The starting design is a nanobody modelled with all three CDR loops against a largely helical face of its target, an MbcA/ParS/Xre family antitoxin from Oceanospirillales. Every structure and effect described here is predicted, and none is measured.

The target sequence is MTSTNAREVPDEALVLGTAIANLRPLLDLTHAELHKIIGRDRKTIARSGIEPASPSGQLATLLIRVYRSAHVLMGDDNGVIHWLNTRNKAFGRQPKELLFTTQGLVSVVSYLDAHRGKV

The starting nanobody is QVQLVESGGGLVQAEGSLRLSCLVSGDTSDAYAMGWYRQAPGKQREFVARILVTGYTTYADSVRGRFTISKDNSKKTLYLQMGSLQPEDTAVYYCRLSSSDEYWGQGTQVTVSS

A model of the two together, with the target as the first chain:
Amino acid sequence: MTSTNAREVPDEALVLGTAIANLRPLLDLTHAELHKIIGRDRKTIARSGIEPASPSGQLATLLIRVYRSAHVLMGDDNGVIHWLNTRNKAFGRQPKELLFTTQGLVSVVSYLDAHRGKV
Amino acid sequence: QVQLVESGGGLVQAEGSLRLSCLVSGDTSDAYAMGWYRQAPGKQREFVARILVTGYTTYADSVRGRFTISKDNSKKTLYLQMGSLQPEDTAVYYCRLSSSDEYWGQGTQVTVSS
């Protein structure tokens, strides 16, 4: 006799996957762009989510930090999208262009943290 | 480190209402979700409600339409408004924050009498 109990606590991988999927349009990213940033494609995210401790999960969490920090500074979602797509003198390019490498993503996070008073 | 402190539990009659609060402290800049879970005696802890970083909310079927999750960023507080309470809602309610690390509060007891 085998009894299967439904998991009481939802799979955190599915929670993170849903959060990042919902965040994608708020950062003006295509599915292909999101895949390039975090290394996990749309179908896999939908089916299996993103394990928070994995490499893709760490990248997804950094991208969430970009959104939250930019939203604090810019005031709303339109401001975040405008900022990402406008040339920034500190970077010499649009901040969005930096999101596609790990070093670039960290640079954007660091910039936003510094402007929020974070060290 | 993040700390979560629940409050607002207590004894309430069936069909009554109660509002739970969860005061959040510490750095939450990488949080992607917050939520409420509950555990009745002899049962497994179960999901109640969640709010994502984007504001999107999700509810367990058993509470949909009766409970409302919300947050007040200025007070750093997560809320659960519980209406039309029934004895089956009796449980310890836990606040949870999902980020790079997982955080749970200590829980607050809700008891619904007939």

Numbering is sequential along each chain and follows no antibody scheme. In CDR1, Y32 lies against the target's V15, L16, A19 and I64 and hydrogen-bonds to its E12, while S29 bonds to target R65. In CDR2, R50, L52, V53 and T54 cover the target's V15, T18, A19, N22, L23, L26, Y67 and R68. In CDR3, R96 and S98 engage target E12, with the binder's like-charged E102 nearby. This design is the initial running best, and all swaps are in the binder.

The first candidate carries S29->Q and A33->M in CDR1. S29 bonds to target R65, and A33 only grazes target V15. This variant is a stronger predicted binder and becomes the running best. Q29 gives up the hydrogen bond but lies against target R65 and R116, and M33 settles onto V15. The longer side chains probably bury more surface, though their contributions cannot be separated.

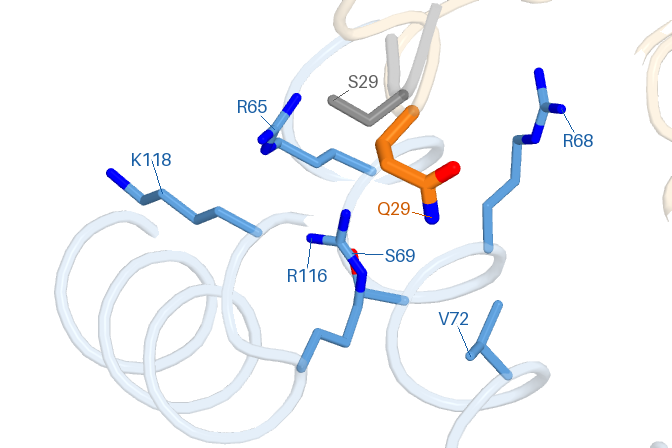
S29->Q near target R65 and R116, with the old side chain gray, the new one orange and target residues blue. Each close-up shows one of several predicted models, with close polar atoms joined by dashes; the discussion ignores those that don't recur across predictions.

Next come T54->S in CDR2 and S100->V in CDR3. T54 rests on target N22, L23 and L26, while S100 hardly reaches target T61. Predicted affinity is maintained, and the running best stays. V100 now presses on T61, but S54 draws back and Y32 loses its bond to target E12. Gains and losses may cancel.

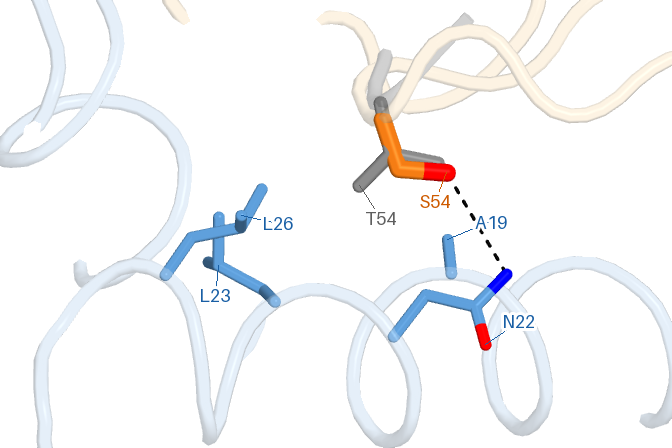
T54->S beside target N22, L23 and L26.

Q29->H is paired with Y56->R in CDR2. Q29 lies along target R65 and R116, and Y56 brushes target N22. Predicted binding deteriorates sharply versus the running best. H29 adds contact with target R68 and a hydrogen bond to R116, while R56 gains nothing. Across the interface, Y32 and S98 both lose their bonds to target E12, which may outweigh the local gains.

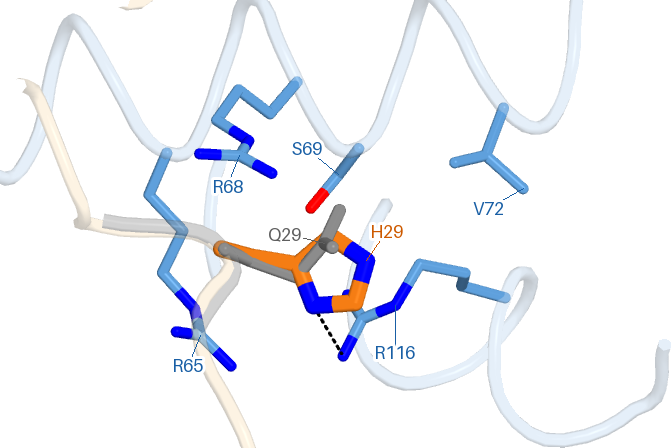
Q29->H among target R65, R68 and R116.

Another candidate combines Y32->F, T54->S and T57->I. Y32 bonds to target E12 and fills the patch around V15 and L16, T54 meets target N22, L23 and L26, and T57 in CDR2 has no lasting contact. The set is predicted to underperform the running best by far. No reliable pose emerges, so contacts cannot explain the loss.

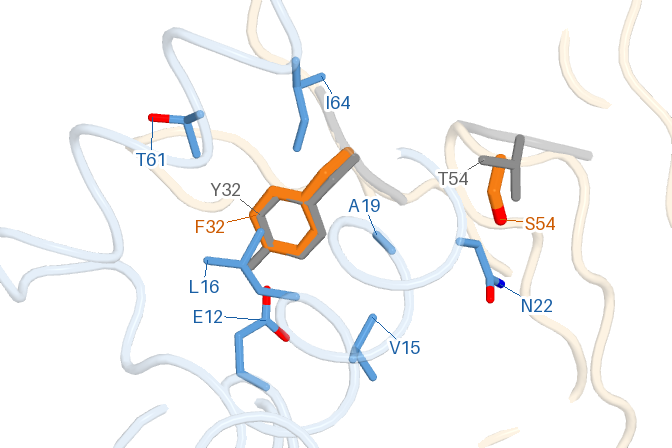
Y32->F and T54->S on the earlier pose, with target E12, V15, L16 and N22.

Here D27->G, T28->P and R50->Q are examined. D27 forms a salt bridge with target R65, the backbone of T28 bonds to target R68, and R50 leans on target V15. Predicted binding is greatly diminished, and the placement is uncertain. Glycine removes the bridging charge and proline constrains the backbone, so CDR1 may lose its grip, although the swap at 50 could also matter.

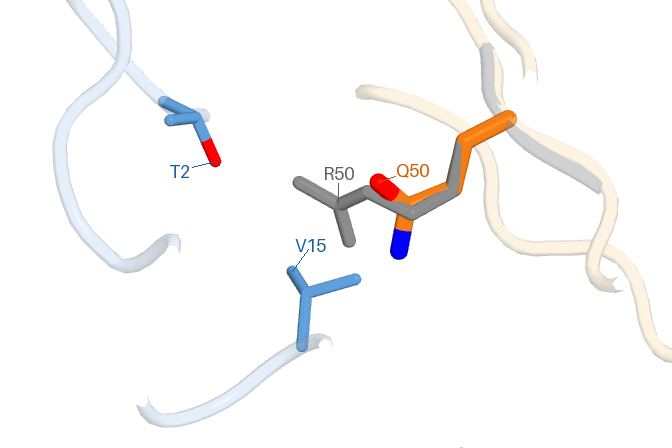
R50->Q on the earlier pose, near target T2 and V15.

Y32->F is now joined by S100->V. The tyrosine bonds to target E12 and touches V15, L16, A19, T61 and I64, while the serine skims T61. This variant is expected to bind about as well as the running best, which is retained. F32 sits on target V15, L16 and P52, and V100 on Q58 and T61. The tyrosine hydroxyl appears dispensable here, perhaps because nonpolar contact compensates.

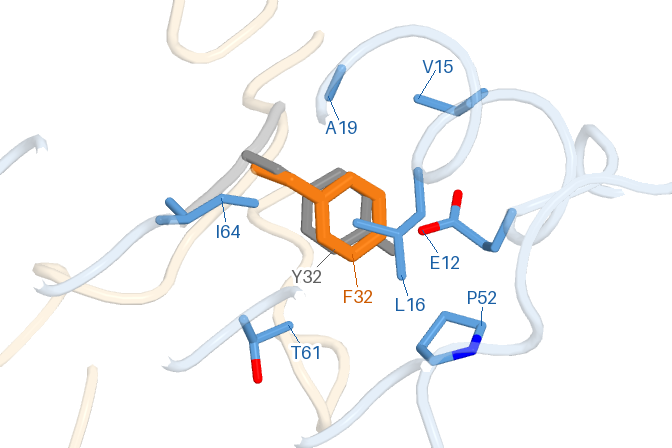
Y32->F with target E12, V15, L16 and P52.

The following candidate has Q29->G and Y32->F. Q29 covers target R65 and R116, and Y32 spans the patch from target E12 to I64. Computed affinity worsens greatly. F32 makes the same contacts as in the previous candidate, but G29 scarcely meets the target. Losing the glutamine's surface and loosening the loop are plausible causes, though V100 is also absent.

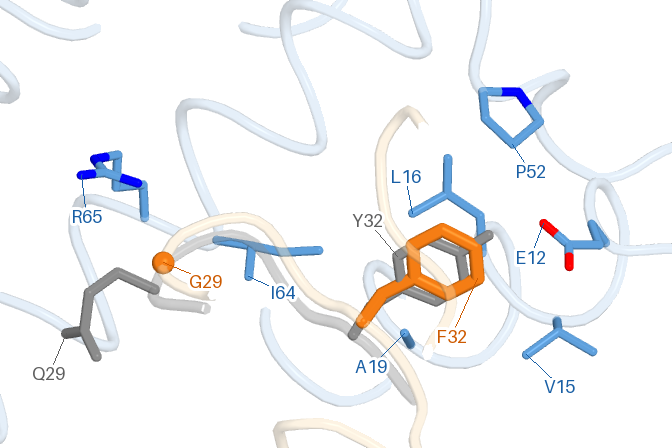
Q29->G and Y32->F with target V15, L16, P52 and R65.

D27->Q and Q29->Y change the pair facing the target's arginines, where D27 bridges to R65 and Q29 touches R65 and R116. Modelled binding falls far below that of the running best, with no dependable pose. Glutamine cannot supply the aspartate's negative charge, and a rigid ring may fit position 29 poorly.

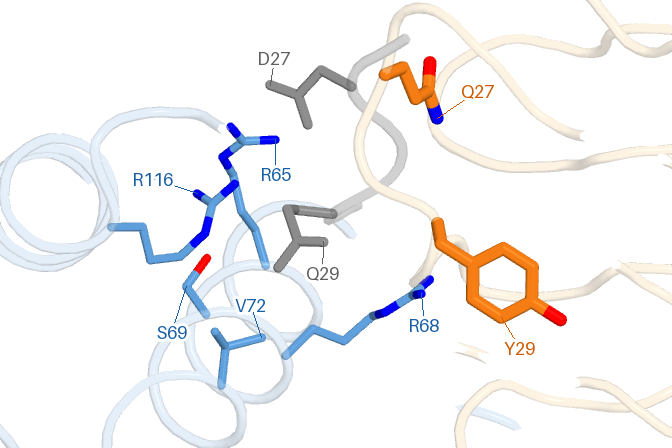
D27->Q and Q29->Y on the earlier pose, near target R65 and R116.

Y32->R and L52->F alter neighbors on one target helix, Y32 lying on V15, L16 and A19, and L52 on T18 and A19. In the predictions, the pair trails the running best by a wide margin and finds no settled position. Arginine would put a charge in a mostly nonpolar patch, and phenylalanine may be too bulky against the helix.

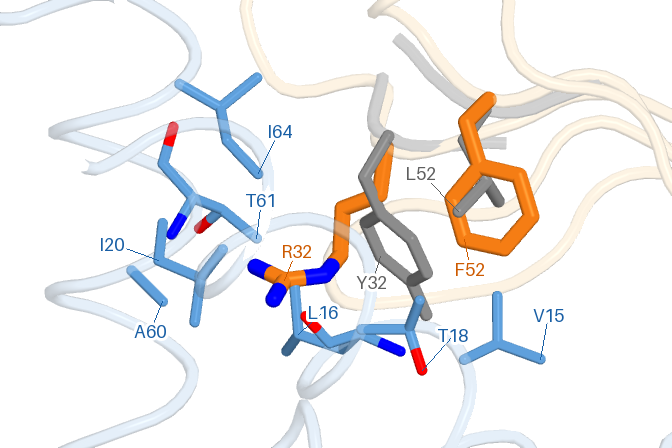
Y32->R and L52->F on the earlier pose, with target V15, L16, T18 and I64.

Attention turns to R96->T and S98->T in CDR3. Both original residues hold target E12, by a salt bridge and a hydrogen bond respectively. Predicted binding is much reduced, and the complex is poorly defined. Threonine has neither arginine's reach nor its charge, so the missing bridge is a likely cause, though added branching at 98 may contribute.

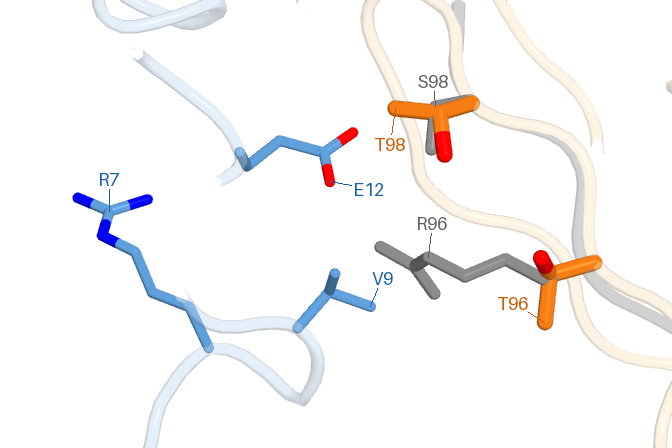
R96->T and S98->T on the earlier pose, near target R7, V9 and E12.

Within CDR1, D30->Q accompanies Y32->F. D30 rests against target T61, and Y32 occupies the adjoining patch around V15 and L16. This variant is a far weaker predicted binder, without a trustworthy pose. Since F32 can be accommodated, suspicion falls on removing an acid near the target's arginines, but that swap is not isolated.

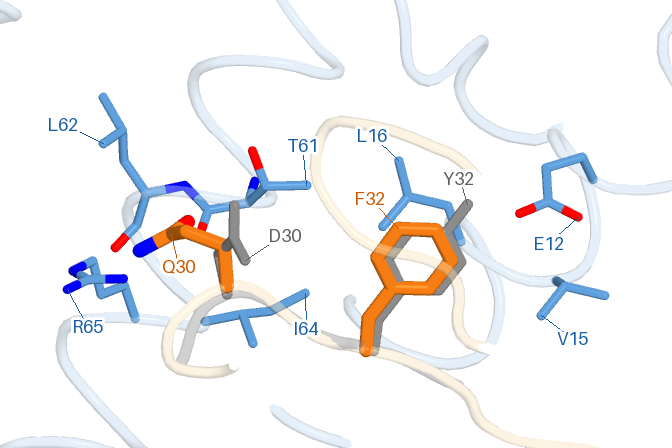
D30->Q and Y32->F on the earlier pose, with target V15, L16, T61 and R65.

D27->Y and R50->D replace the partner of target R65 and a side chain lying on target V15. Expected affinity drops steeply, and no convincing pose is found. The salt bridge is again removed, and a short acid is probably a poor substitute for arginine's long aliphatic stem beside a valine.

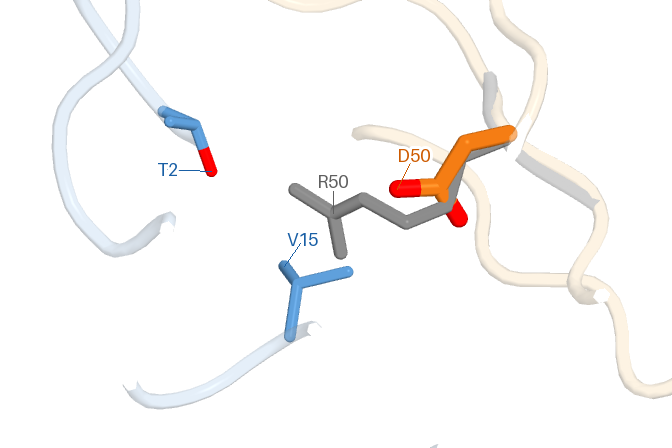
R50->D on the earlier pose, near target T2 and V15.

L52->F and Y56->R both fall in CDR2, where L52 covers target T18 and A19 and Y56 just reaches target N22. Predicted binding declines heavily against the running best. The nanobody shifts, with F32's neighbor loop CDR2 placing F52 on target M74 and G75 and bonding R56 to the backbone of G75. These contacts seem a poor trade for the original fit, which may not accommodate the larger ring.

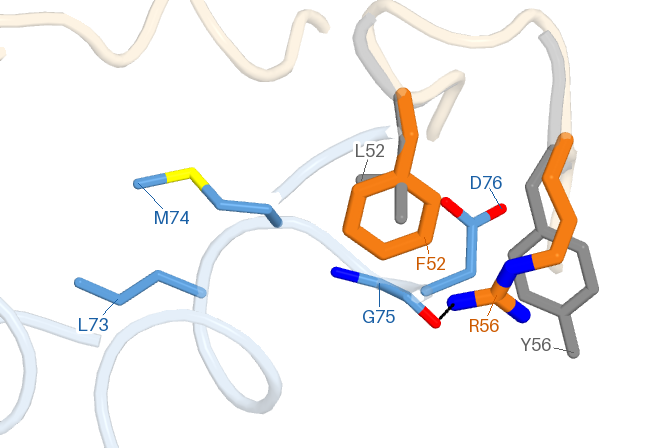
L52->F and Y56->R with the old binder laid onto the new pose, near target M74 and G75.

Y32->L and Y56->L exchange two tyrosines, one embedded among target V15, L16 and I64, the other at the fringe by target N22. The set ranks far beneath the running best in predicted binding, and its pose is unresolved. Leucine is nonpolar but may lack the broad, flat surface that position 32 needs.

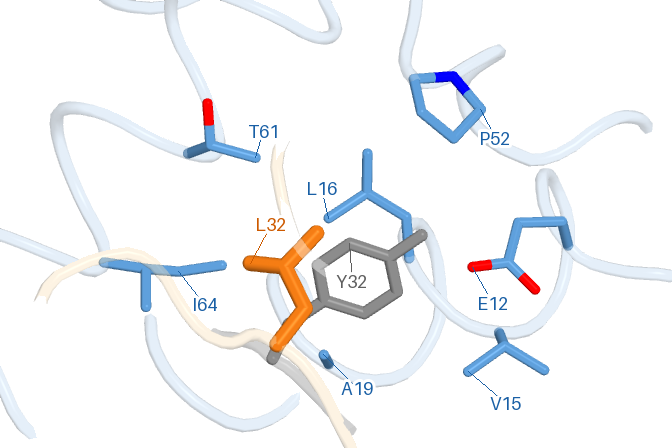
Y32->L on the earlier pose, among target V15, L16 and I64.

Here D30->P, A31->V and Y32->I rewrite consecutive residues. D30 touches target T61, the backbone of A31 bonds to target R68, and Y32 lies over target V15 and L16. Modelled binding suffers greatly, with no credible placement. A proline followed by two beta-branched residues could reshape CDR1, and the aromatic ring is gone as well.

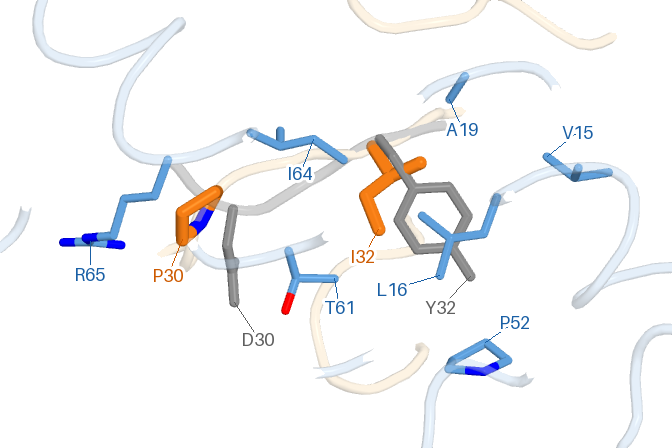
D30->P and Y32->I on the earlier pose, with target V15, L16, T61 and R65.

T54->S and T57->I now appear on their own. T54 contacts target N22, L23 and L26, while T57 has no steady partner. This variant is a stronger predicted binder and takes over as the running best. S54 only brushes N22 and L26, and I57 still makes no lasting contact, so the contacts do not explain the gain.

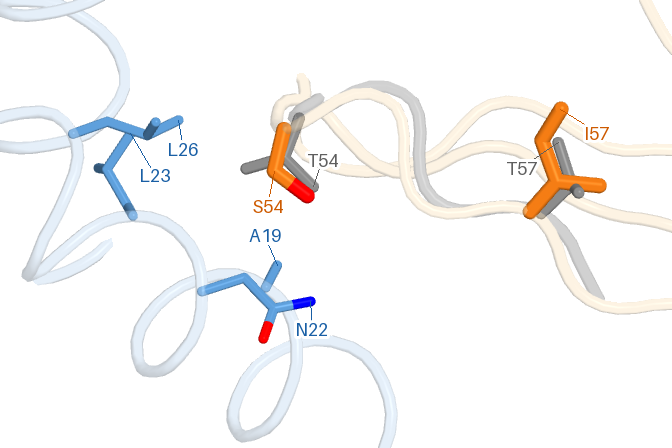
The T54->S and T57->I candidate, with target N22, L23 and L26.

Onto that design go Y32->F, S100->V and E102->A. Y32 here touches target V15, L16, A19, T61 and I64 without bonding to E12, S100 grazes T61, and E102 has no steady contact. Predicted affinity improves, and all three swaps are carried forward. F32 meets target V15, L16 and P52, V100 covers Q58 and T61, and the binder's V53 gains target I64. Removing E102 may ease repulsion from target E12, but the CDR2 background also differs from the earlier F32 and V100 test. Context evidently matters, since F32, S54 and I57 fared badly together without these CDR3 swaps.

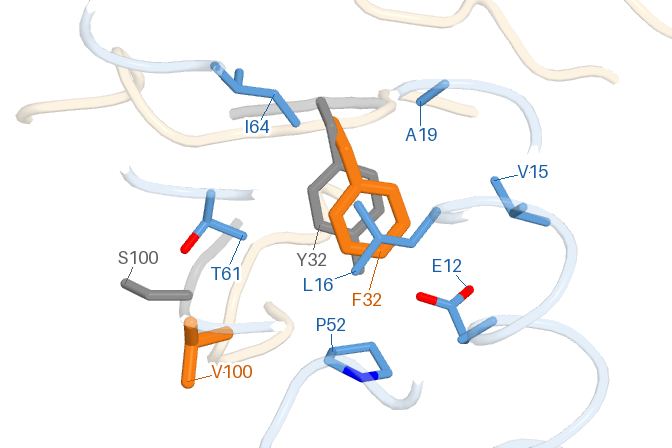
Y32->F and S100->V with target V15, L16, P52 and T61.

A further candidate carries F32->Y, L52->I and S54->M. F32 sits on target V15, L16 and P52, L52 on T18 and A19, and S54 on N22. Predicted binding deteriorates sharply versus the running best. Y32 regains the bond to target E12, I52 adds V15, and M54 reaches L23, L26 and Y67. However, the binder's V53 loses target I64 and Y67, and V100 loses Q58. The added bulk may push neighboring residues away from the surface.

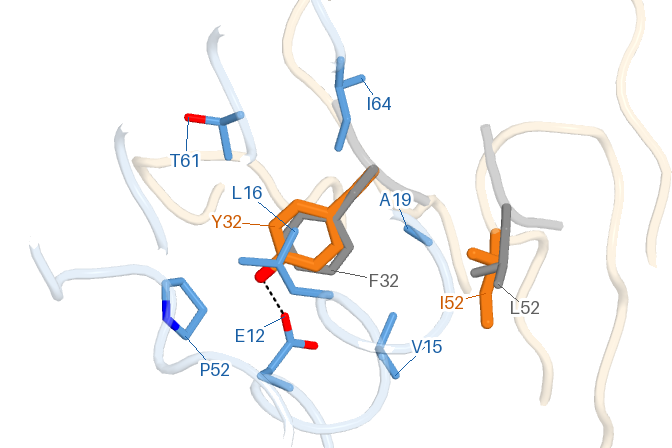
F32->Y and L52->I with target E12, V15, L16 and A19.

The best design overall carries S29->Q, Y32->F, A33->M, T54->S, T57->I, S100->V and E102->A. It has a confidently modelled interface and is predicted to bind far better than the start.

Its sequence is QVQLVESGGGLVQAEGSLRLSCLVSGDTQDAFMMGWYRQAPGKQREFVARILVSGYITYADSVRGRFTISKDNSKKTLYLQMGSLQPEDTAVYYCRLSSVDAYWGQGTQVTVSS

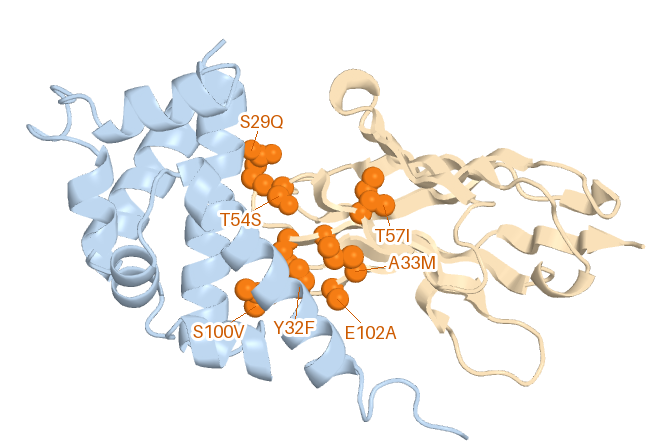
The whole final complex, with the target pale blue, the binder pale orange and side chains differing from the start as orange spheres.

Against this target, the predictions favor a nonpolar center with complementary charges on either side. The center needs an aromatic ring at binder position 32, phenylalanine in the best design, over target V15 and L16. M33, R50, L52 and V53 surround it, and V100 extends the cover to target Q58 and T61. On one side, the predictions favor acidic D27 for target R65, flexible Q29 along R65 and R116, and D30 and A31 left intact. On the other, they favor R96 and S98 for target E12. Small serine suffices at 54.

The predictions disfavor combinations that remove either salt bridge, put glycine or proline into CDR1, replace the ring at 32 with a charged or aliphatic side chain, or change L52 or Y56. Because swaps always came in groups, these preferences are inferences. Extra local contacts are best avoided when they come at the expense of the fit elsewhere.